# Editing a minibinder against an Acuticoccus MmcB-related protein

The target was the DNA repair protein MmcB-related protein from Acuticoccus, or possibly one domain of it.

Target sequence: MPLLSVFDVAPMVDGRQSPSAIKVRRGAARLLRDLGFAVVPELTLADGRRADLVGIGVDGEVVIVEIKSSLADYRADDKWPSYKRACDRFFFASLPEVGDIFPADEGLIMTDGFDAALVREAVPQRLTATVRRAIHLRVAQTAARRLHELEDPQPQITVAV

Starting minibinder, 63 residues: QGVFSNPKLPREFDREVEELWDEVLAENRRLTGSVAIDPELFAEHMRKVRRAKRRYDRAARAL

Modelled complex:
């Protein structure tokens, strides 16, 4: 846990999902689905890092969207370039109030949680067929496991006295 | 054609959306002087985009 000064009052949430990050994820996922992508949130990649949103297009194109809900969130992240090696197109997604603070050559989605604008298209960087197949398999397994958990949740443990 | 264009809509729709976005950026800069986009200007932009989409959808069905 990083040391914070006594005068640093934000964020108050546990840091896993802020209300702003939830709005951005919802809006970005809606945009991807409207464009025909199948979307999986919180995908664990081969190196153990977790991508915020992964979209798979009808032609198998892999999109990664990294959610930045504030300037501070963006400035704290020095690892996002590695996600570009795991997708054909990379986007940041943020609230309109954050503004376009992102590198000019990276894709950008803005959303208020209801609607989403494609502000800047990503420059495509094609994956090899081998890497793409590996990501497709991860998506399929993750989505299938999550679907099973929704349909057949772990039974509640009954404690006998 | 990019992954993020809708193949059911004409390229004229994509160009109109780009023009609408440029207009909102200019207005936001004039009113606020900031890169931060006023939420109400963003919402108005999205209403214009939806109206344009409906217009192009109707035109496609009229053929």

Binding was never measured, and every structure and outcome described here is a computational prediction.

1. The first edit, A36Y, was made on the starting sequence, which served as the template, meaning the best design so far. The binder's Ala36 sat in a loop and rested against the target's Glu97. The edit was predicted to impair binding severely. The binder could no longer be placed reliably on the target, so there were no new contacts to interpret. A tyrosine ring may simply have been too large for a spot where the loop ran close to the target surface. Ala36 stayed.

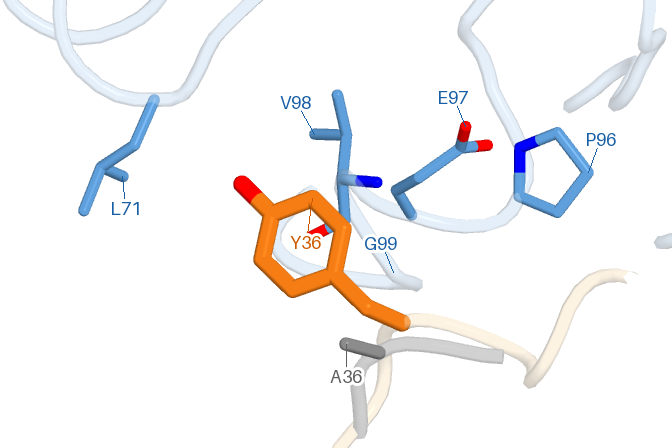
A36Y, laid onto the earlier design's pose, with the old side chain in gray, the new one in orange and target residues Leu71, Pro96, Glu97, Val98 and Gly99 in blue. Each close-up shows one of several predicted models, with close polar atoms joined by dashes; some don't hold up in repeat predictions, and the text doesn't count them.

2. W21L/F42S/R50A changed both helices of the binder. Trp21, in helix 1, had lain against the target's Met110 and Val119. In helix 2, Phe42 had covered the target's Pro96, Met110, Thr111, Asp112 and Ala117, and Arg50 had formed a salt bridge with its Asp115. This design was expected to be a far weaker binder and was dropped. No dependable pose emerged. Removing two aromatic side chains along with a charge pair probably took away much of the interface, although the damage could not be divided among the edits.

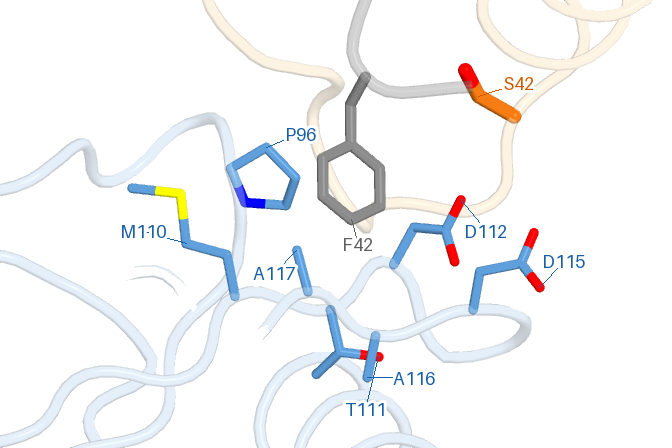
F42S, laid onto the earlier design's pose, with target residues including Pro96, Met110, Thr111, Asp112 and Ala117.

3. F4Q/E18Q/S34E altered two loop positions and one in helix 1. The binder's Phe4 had nestled among the target's Leu32, Leu35, Phe37, Val63, Arg89, Phe91 and Leu118, whereas Glu18 and Ser34 had made no lasting contact. Predicted affinity was higher, and the design became the template. Gln4 and Glu34 held no steady contact, Gln18 lay against the target's Arg120, and the binder shifted its pose. Its Trp21 gained a hydrogen bond to the target's Asp100, its Leu25 met that same aspartate, and its Asp14 came close to the target's Glu121. Meanwhile, binder residues Ile37 and Phe42 lost touch with the target's Met110 and Ala117, respectively. Taking a negative charge off helix 1 may have helped it settle near these acidic residues, but no edit was tested alone. The contacts did not explain why giving up the hydrophobic site of Phe4 was tolerated.

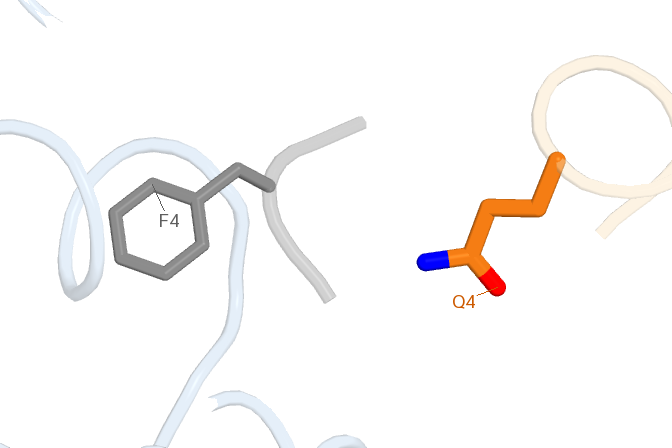
F4Q, with the old binder laid onto the new pose and no target residue close enough to be drawn.

4. D14F replaced the helix 1 aspartate that now sat near the target's Glu121, one negative charge facing another. The edit was predicted to improve binding and was carried forward. Phe14 leaned on the target's Leu35, and the binder's Gln18 gained a hydrogen bond to the backbone of the target's Glu121. Relief of charge repulsion was a likely reason, perhaps helped by the added nonpolar contact.

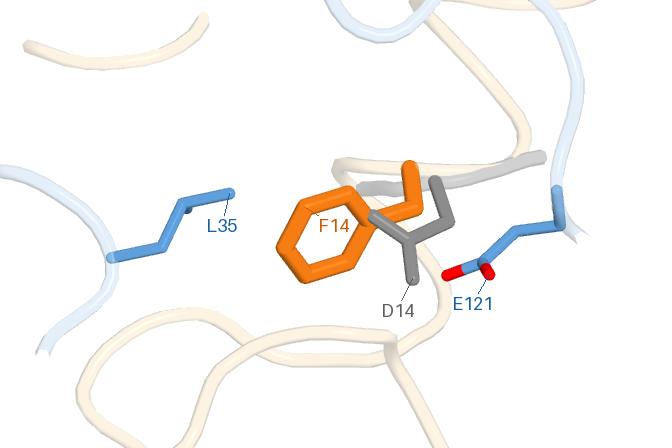
D14F, shown with the target's Leu35 and Glu121.

5. V17T changed a helix 1 valine that only grazed the target's Leu118 and Val119. Predicted affinity was lower, so the template kept Val17. Thr17 still brushed Leu118 but no longer reached Val119. Threonine has nearly the shape of valine, with a hydroxyl in place of a methyl group. The cost probably came from setting that polar group beside a nonpolar stretch of the target, where it could lose water without gaining a hydrogen bond.

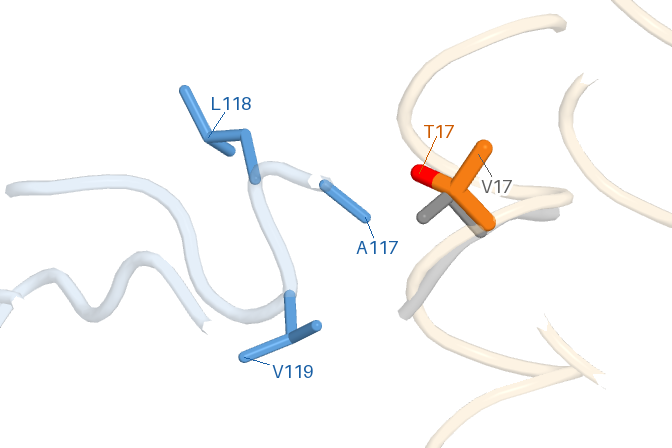
V17T beside target residues Ala117, Leu118 and Val119.

6. H45F was an edit in helix 2, where the histidine had made only glancing contact with the target's Ala117 and Val119. The design was expected to be a stronger binder and took over as the template. Phe45 sat firmly against both residues, although the hydrogen bond from the binder's Gln18 to the backbone of the target's Glu121 was lost. Alanine and valine side chains offer nothing to the polar nitrogens of histidine, so a slightly larger, wholly nonpolar ring probably matched this surface better.

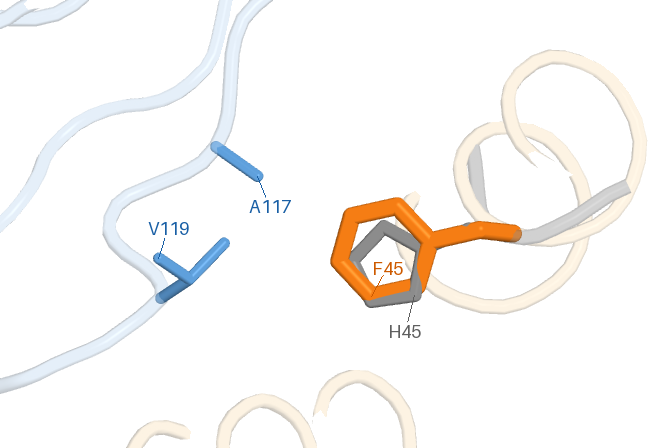
H45F, shown with the target's Ala117 and Val119.

7. F42V/V49F/R50H reworked helix 2. Phe42 had covered the target's Pro96, Met110, Thr111 and Asp112, Val49 had just reached its Ala117, and Arg50 had paired with its Asp115. Together the edits were expected to hurt, and none was kept. Val42 retained only Pro96, Phe49 lay on Ala117 and Leu118, and His50 formed hydrogen bonds with Asp115 and the backbone of the target's Ala116. The pose shifted, bringing the binder's Val17 onto the target's Val119 and the binder's Ile37 onto the target's Gly99. These gains apparently failed to make up for the lost ring and salt bridge, though the share of each edit remained unknown.

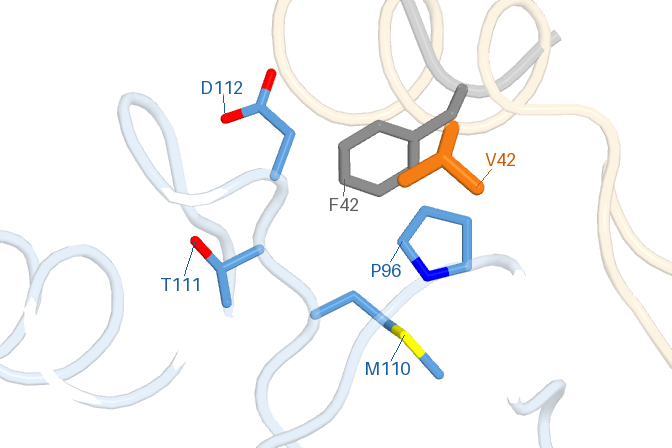
F42V among target residues Pro96, Met110, Thr111 and Asp112.

8. N6H/P10R/L63A involved loop residues toward the two ends of the binder. Asn6 had skimmed the target's Leu35 and Gly36, while Pro10 and Leu63 had no regular partner on the target. Predicted affinity was about the same, and the template stood. His6 and Ala63 made no persistent contact, and Arg10 came near the target's Arg89. That meeting of positive charges carried no evident net cost, possibly because a long side chain on a loop can turn toward solvent.

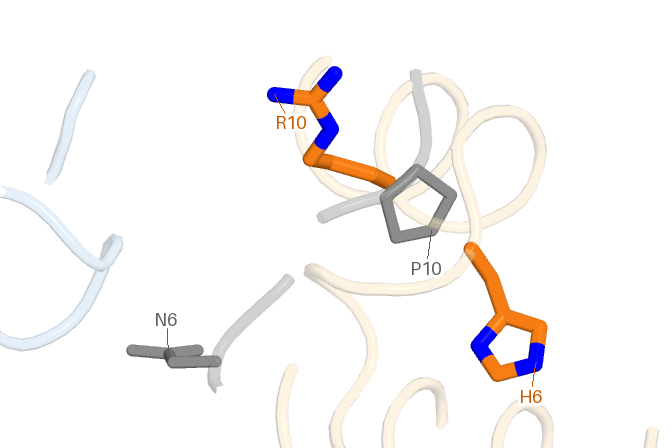
N6H and P10R, with the old binder laid onto the new pose and no target residue near enough to be drawn.

9. Q18H/W21A/L25H ran along one face of helix 1. Gln18 had touched the target's Arg120, and Leu25 its Asp100. Between them, Trp21 had hydrogen-bonded to that aspartate while lying over the target's Met110 and Val119. Predicted affinity was far lower, and the design was set aside. The complex was too uncertain for contacts to be assigned. Loss of the tryptophan was a natural suspect, since alanine can supply neither its broad ring nor its hydrogen bond. Design 2 had also lacked Trp21, but in both cases other interface residues changed with it.

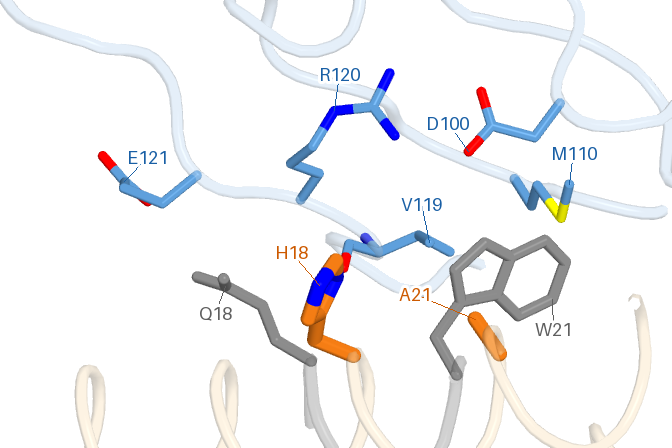
W21A and Q18H, shown with target residues Asp100, Met110, Val119, Arg120 and Glu121.

10. N6H/K8R/F14Y combined two edits in the N-terminal loop with one in helix 1. Asn6 had lightly touched the target's Leu35 and Gly36, Lys8 had made no steady contact, and Phe14 had rested on that same leucine. Binding was predicted to be essentially unchanged, and the edits were not retained. His6 grazed Leu35, Arg8 found no partner, and Tyr14 lay against the target's Glu121 instead of Leu35. The binder's Trp21 also settled against the target's Asp100. Position 14 seemed able to trade one neighbor for another while it held an uncharged ring of similar size.

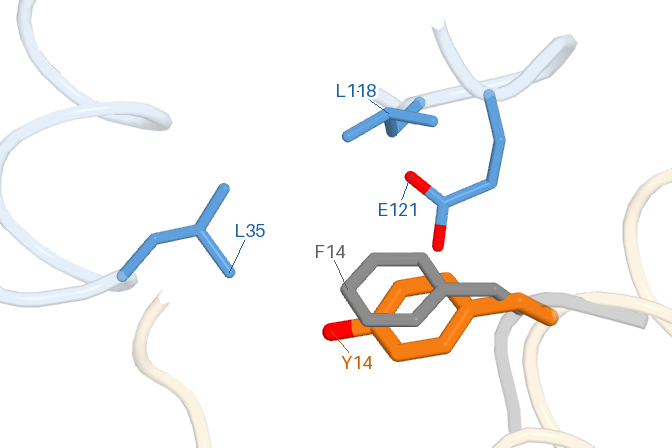
F14Y beside the target's Leu35, Leu118 and Glu121.

11. L63A, this time alone, shortened the binder's last residue, which had no stable contact with the target. The edit was expected neither to help nor to hurt, and the template kept its leucine. Ala63 also stayed clear of the target, consistent with a chain end that lay outside the interface.

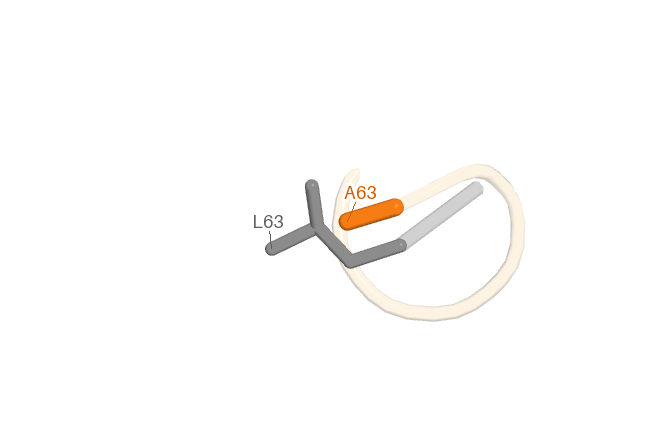
L63A, with no target residue close enough to be drawn.

12. F14W enlarged the helix 1 ring that rested on the target's Leu35. The design was expected to be a weaker binder, so Phe14 remained. Trp14 kept the Leu35 contact and also reached the target's Leu118 and Glu121, so the contacts alone did not explain the result. The bulkier indole may have fitted awkwardly between the two proteins, touching more of the target without complementing it as well.

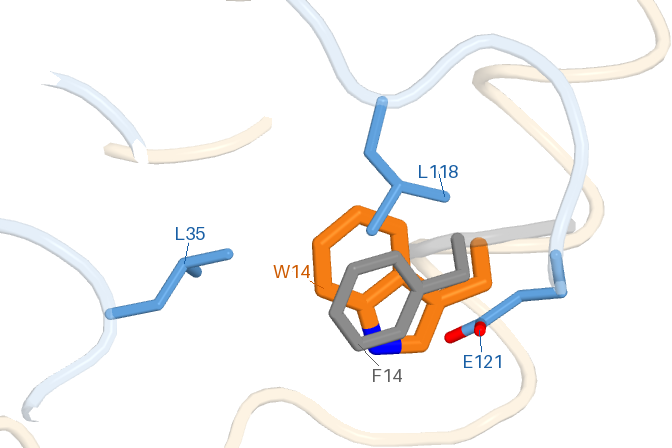
F14W among target residues Leu35, Leu118 and Glu121.

13. F14L put an aliphatic side chain at the same position, in place of the ring that met the target's Leu35. Predicted affinity hardly moved, and the template was unchanged. Leu14 lay against the target's Glu121, while the binder's Asn6 and Trp21 gained close contact with the target's Val58 and Asp100, respectively. Neither an aromatic ring nor the Leu35 contact therefore appeared essential. This supported the inference that D14F had helped largely by exchanging a repelled charge for a neutral side chain of suitable size.

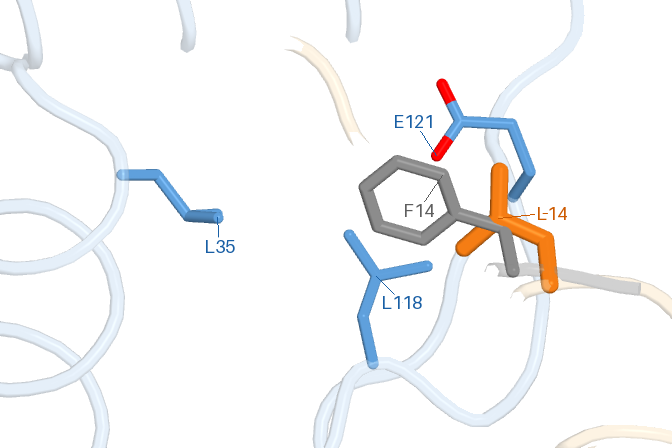
F14L, shown with the target's Leu35, Leu118 and Glu121.

14. Q18I/I37A/R50K spanned both helices and the loop between them. Gln18 had lain against the target's Arg120, and Arg50 had formed the salt bridge to its Asp115. Ile37 had held the target's Pro96 through both packing and a backbone-to-backbone hydrogen bond. The combination was predicted to impair binding greatly and was discarded. It yielded no trustworthy pose. Alanine can still make backbone hydrogen bonds and lysine keeps the positive charge, so side-chain shape and reach may have mattered, as may the loss of the amide at position 18. No single edit could be blamed.

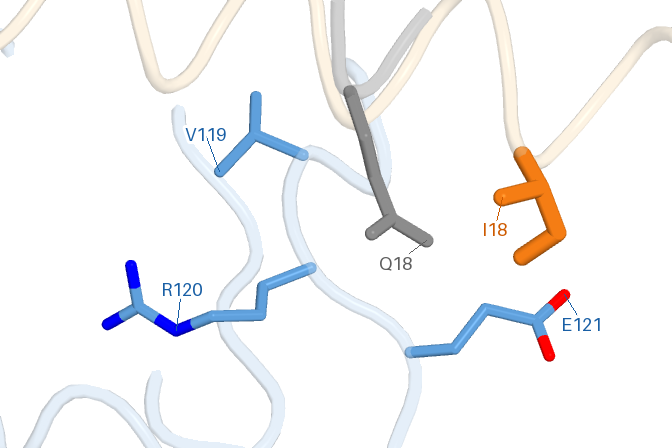
Q18I, laid onto the earlier design's pose, with target residues Val119, Arg120 and Glu121.

15. M46R placed a positive charge in helix 2, where methionine had stretched across the target's Asp115, Ala116 and Ala117. The edit was expected to hurt, and Met46 was kept. Arg46 lay against the target's Asp112 and Asp115 and formed salt bridges with both, but it left the alanines behind. Salt bridges at a protein surface often return little once the cost of shedding water is paid, and here they were probably worth less than the nonpolar fit of methionine.

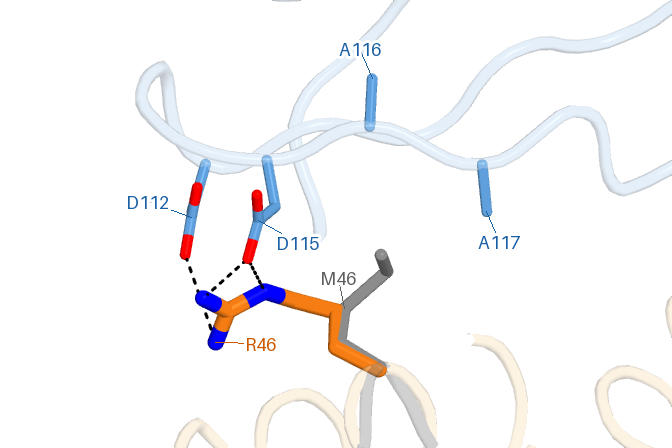
M46R among the target's Asp112, Asp115, Ala116 and Ala117.

16. I37V trimmed one carbon from the loop residue that sat against the target's Pro96 and hydrogen-bonded to its backbone. The design was expected to bind about as well as the template, which stayed in place. Val37 preserved both the packing and the backbone hydrogen bond, suggesting that a smaller beta-branched side chain was enough for this role.

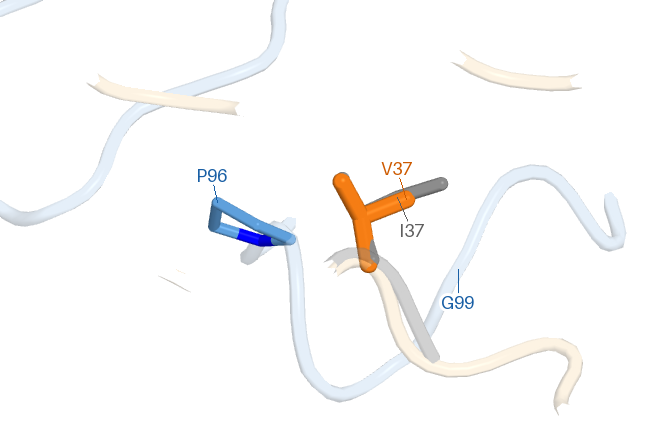
I37V beside target residues Pro96 and Gly99.

17. N6H, now on its own, changed the loop asparagine that brushed the target's Leu35 and Gly36. No real change in affinity was predicted, and the edit was not adopted. His6 kept only a faint contact with Leu35. As in designs 8 and 10, the position seemed too peripheral for this exchange to matter.

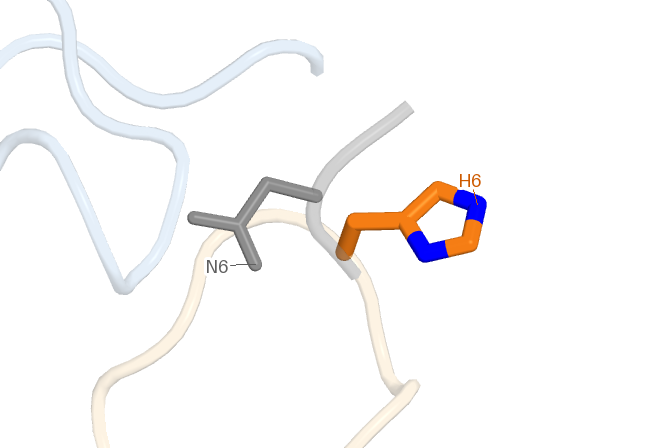
N6H, with the old binder laid onto the new pose and no target residue near enough to be shown.

The best design overall was design 6, which carried F4Q/D14F/E18Q/S34E/H45F relative to the start. It was expected to be a far stronger binder than the starting sequence, and its interface was modelled with confidence.

Final sequence: QGVQSNPKLPREFFREVQELWDEVLAENRRLTGEVAIDPELFAEFMRKVRRAKRRYDRAARAL

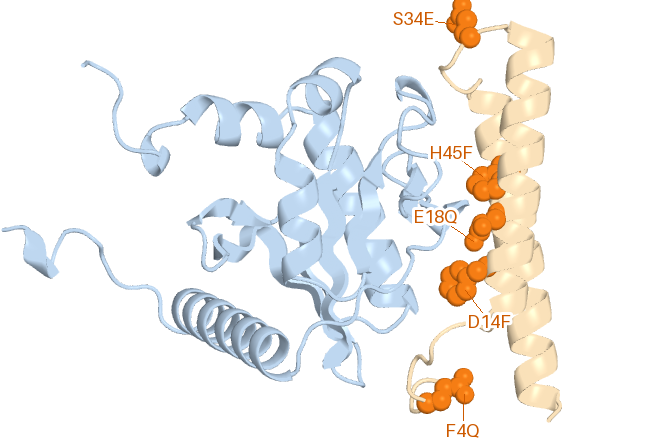
The whole final complex, with the target in pale blue, the binder in pale orange and the side chains that differ from the start as orange spheres.

The predictions favored a binder that covered the target's nonpolar surface at Pro96, Met110, Ala116, Ala117 and Val119 with large hydrophobic side chains, here Trp21, Phe42, Phe45 and Met46. Single edits supported phenylalanine over histidine at binder position 45, methionine over arginine at 46 and valine over threonine at 17. The case for Trp21 and Phe42 rested on their contacts and on designs with several edits. In the connecting loop, the predictions favored a small residue at 36, next to the target's Glu97, and isoleucine or valine at 37, with its backbone hydrogen-bonded to the target's Pro96.

Around that core, the favored design paired its Arg50 with the target's Asp115, set its Trp21 and Leu25 at the target's Asp100, and laid a neutral Gln18 against the target's Arg120, though none of these was tested alone. Binder position 14 did best with phenylalanine, leucine or tyrosine, while the edits tried at 6, 8, 10 and 63 made little difference. The predictions argued against aspartate or tryptophan at 14, a bulky ring at 36, and combinations that shrank Trp21 or Phe42. They also favored keeping nonpolar contacts nonpolar, even where a charged replacement offered new salt bridges.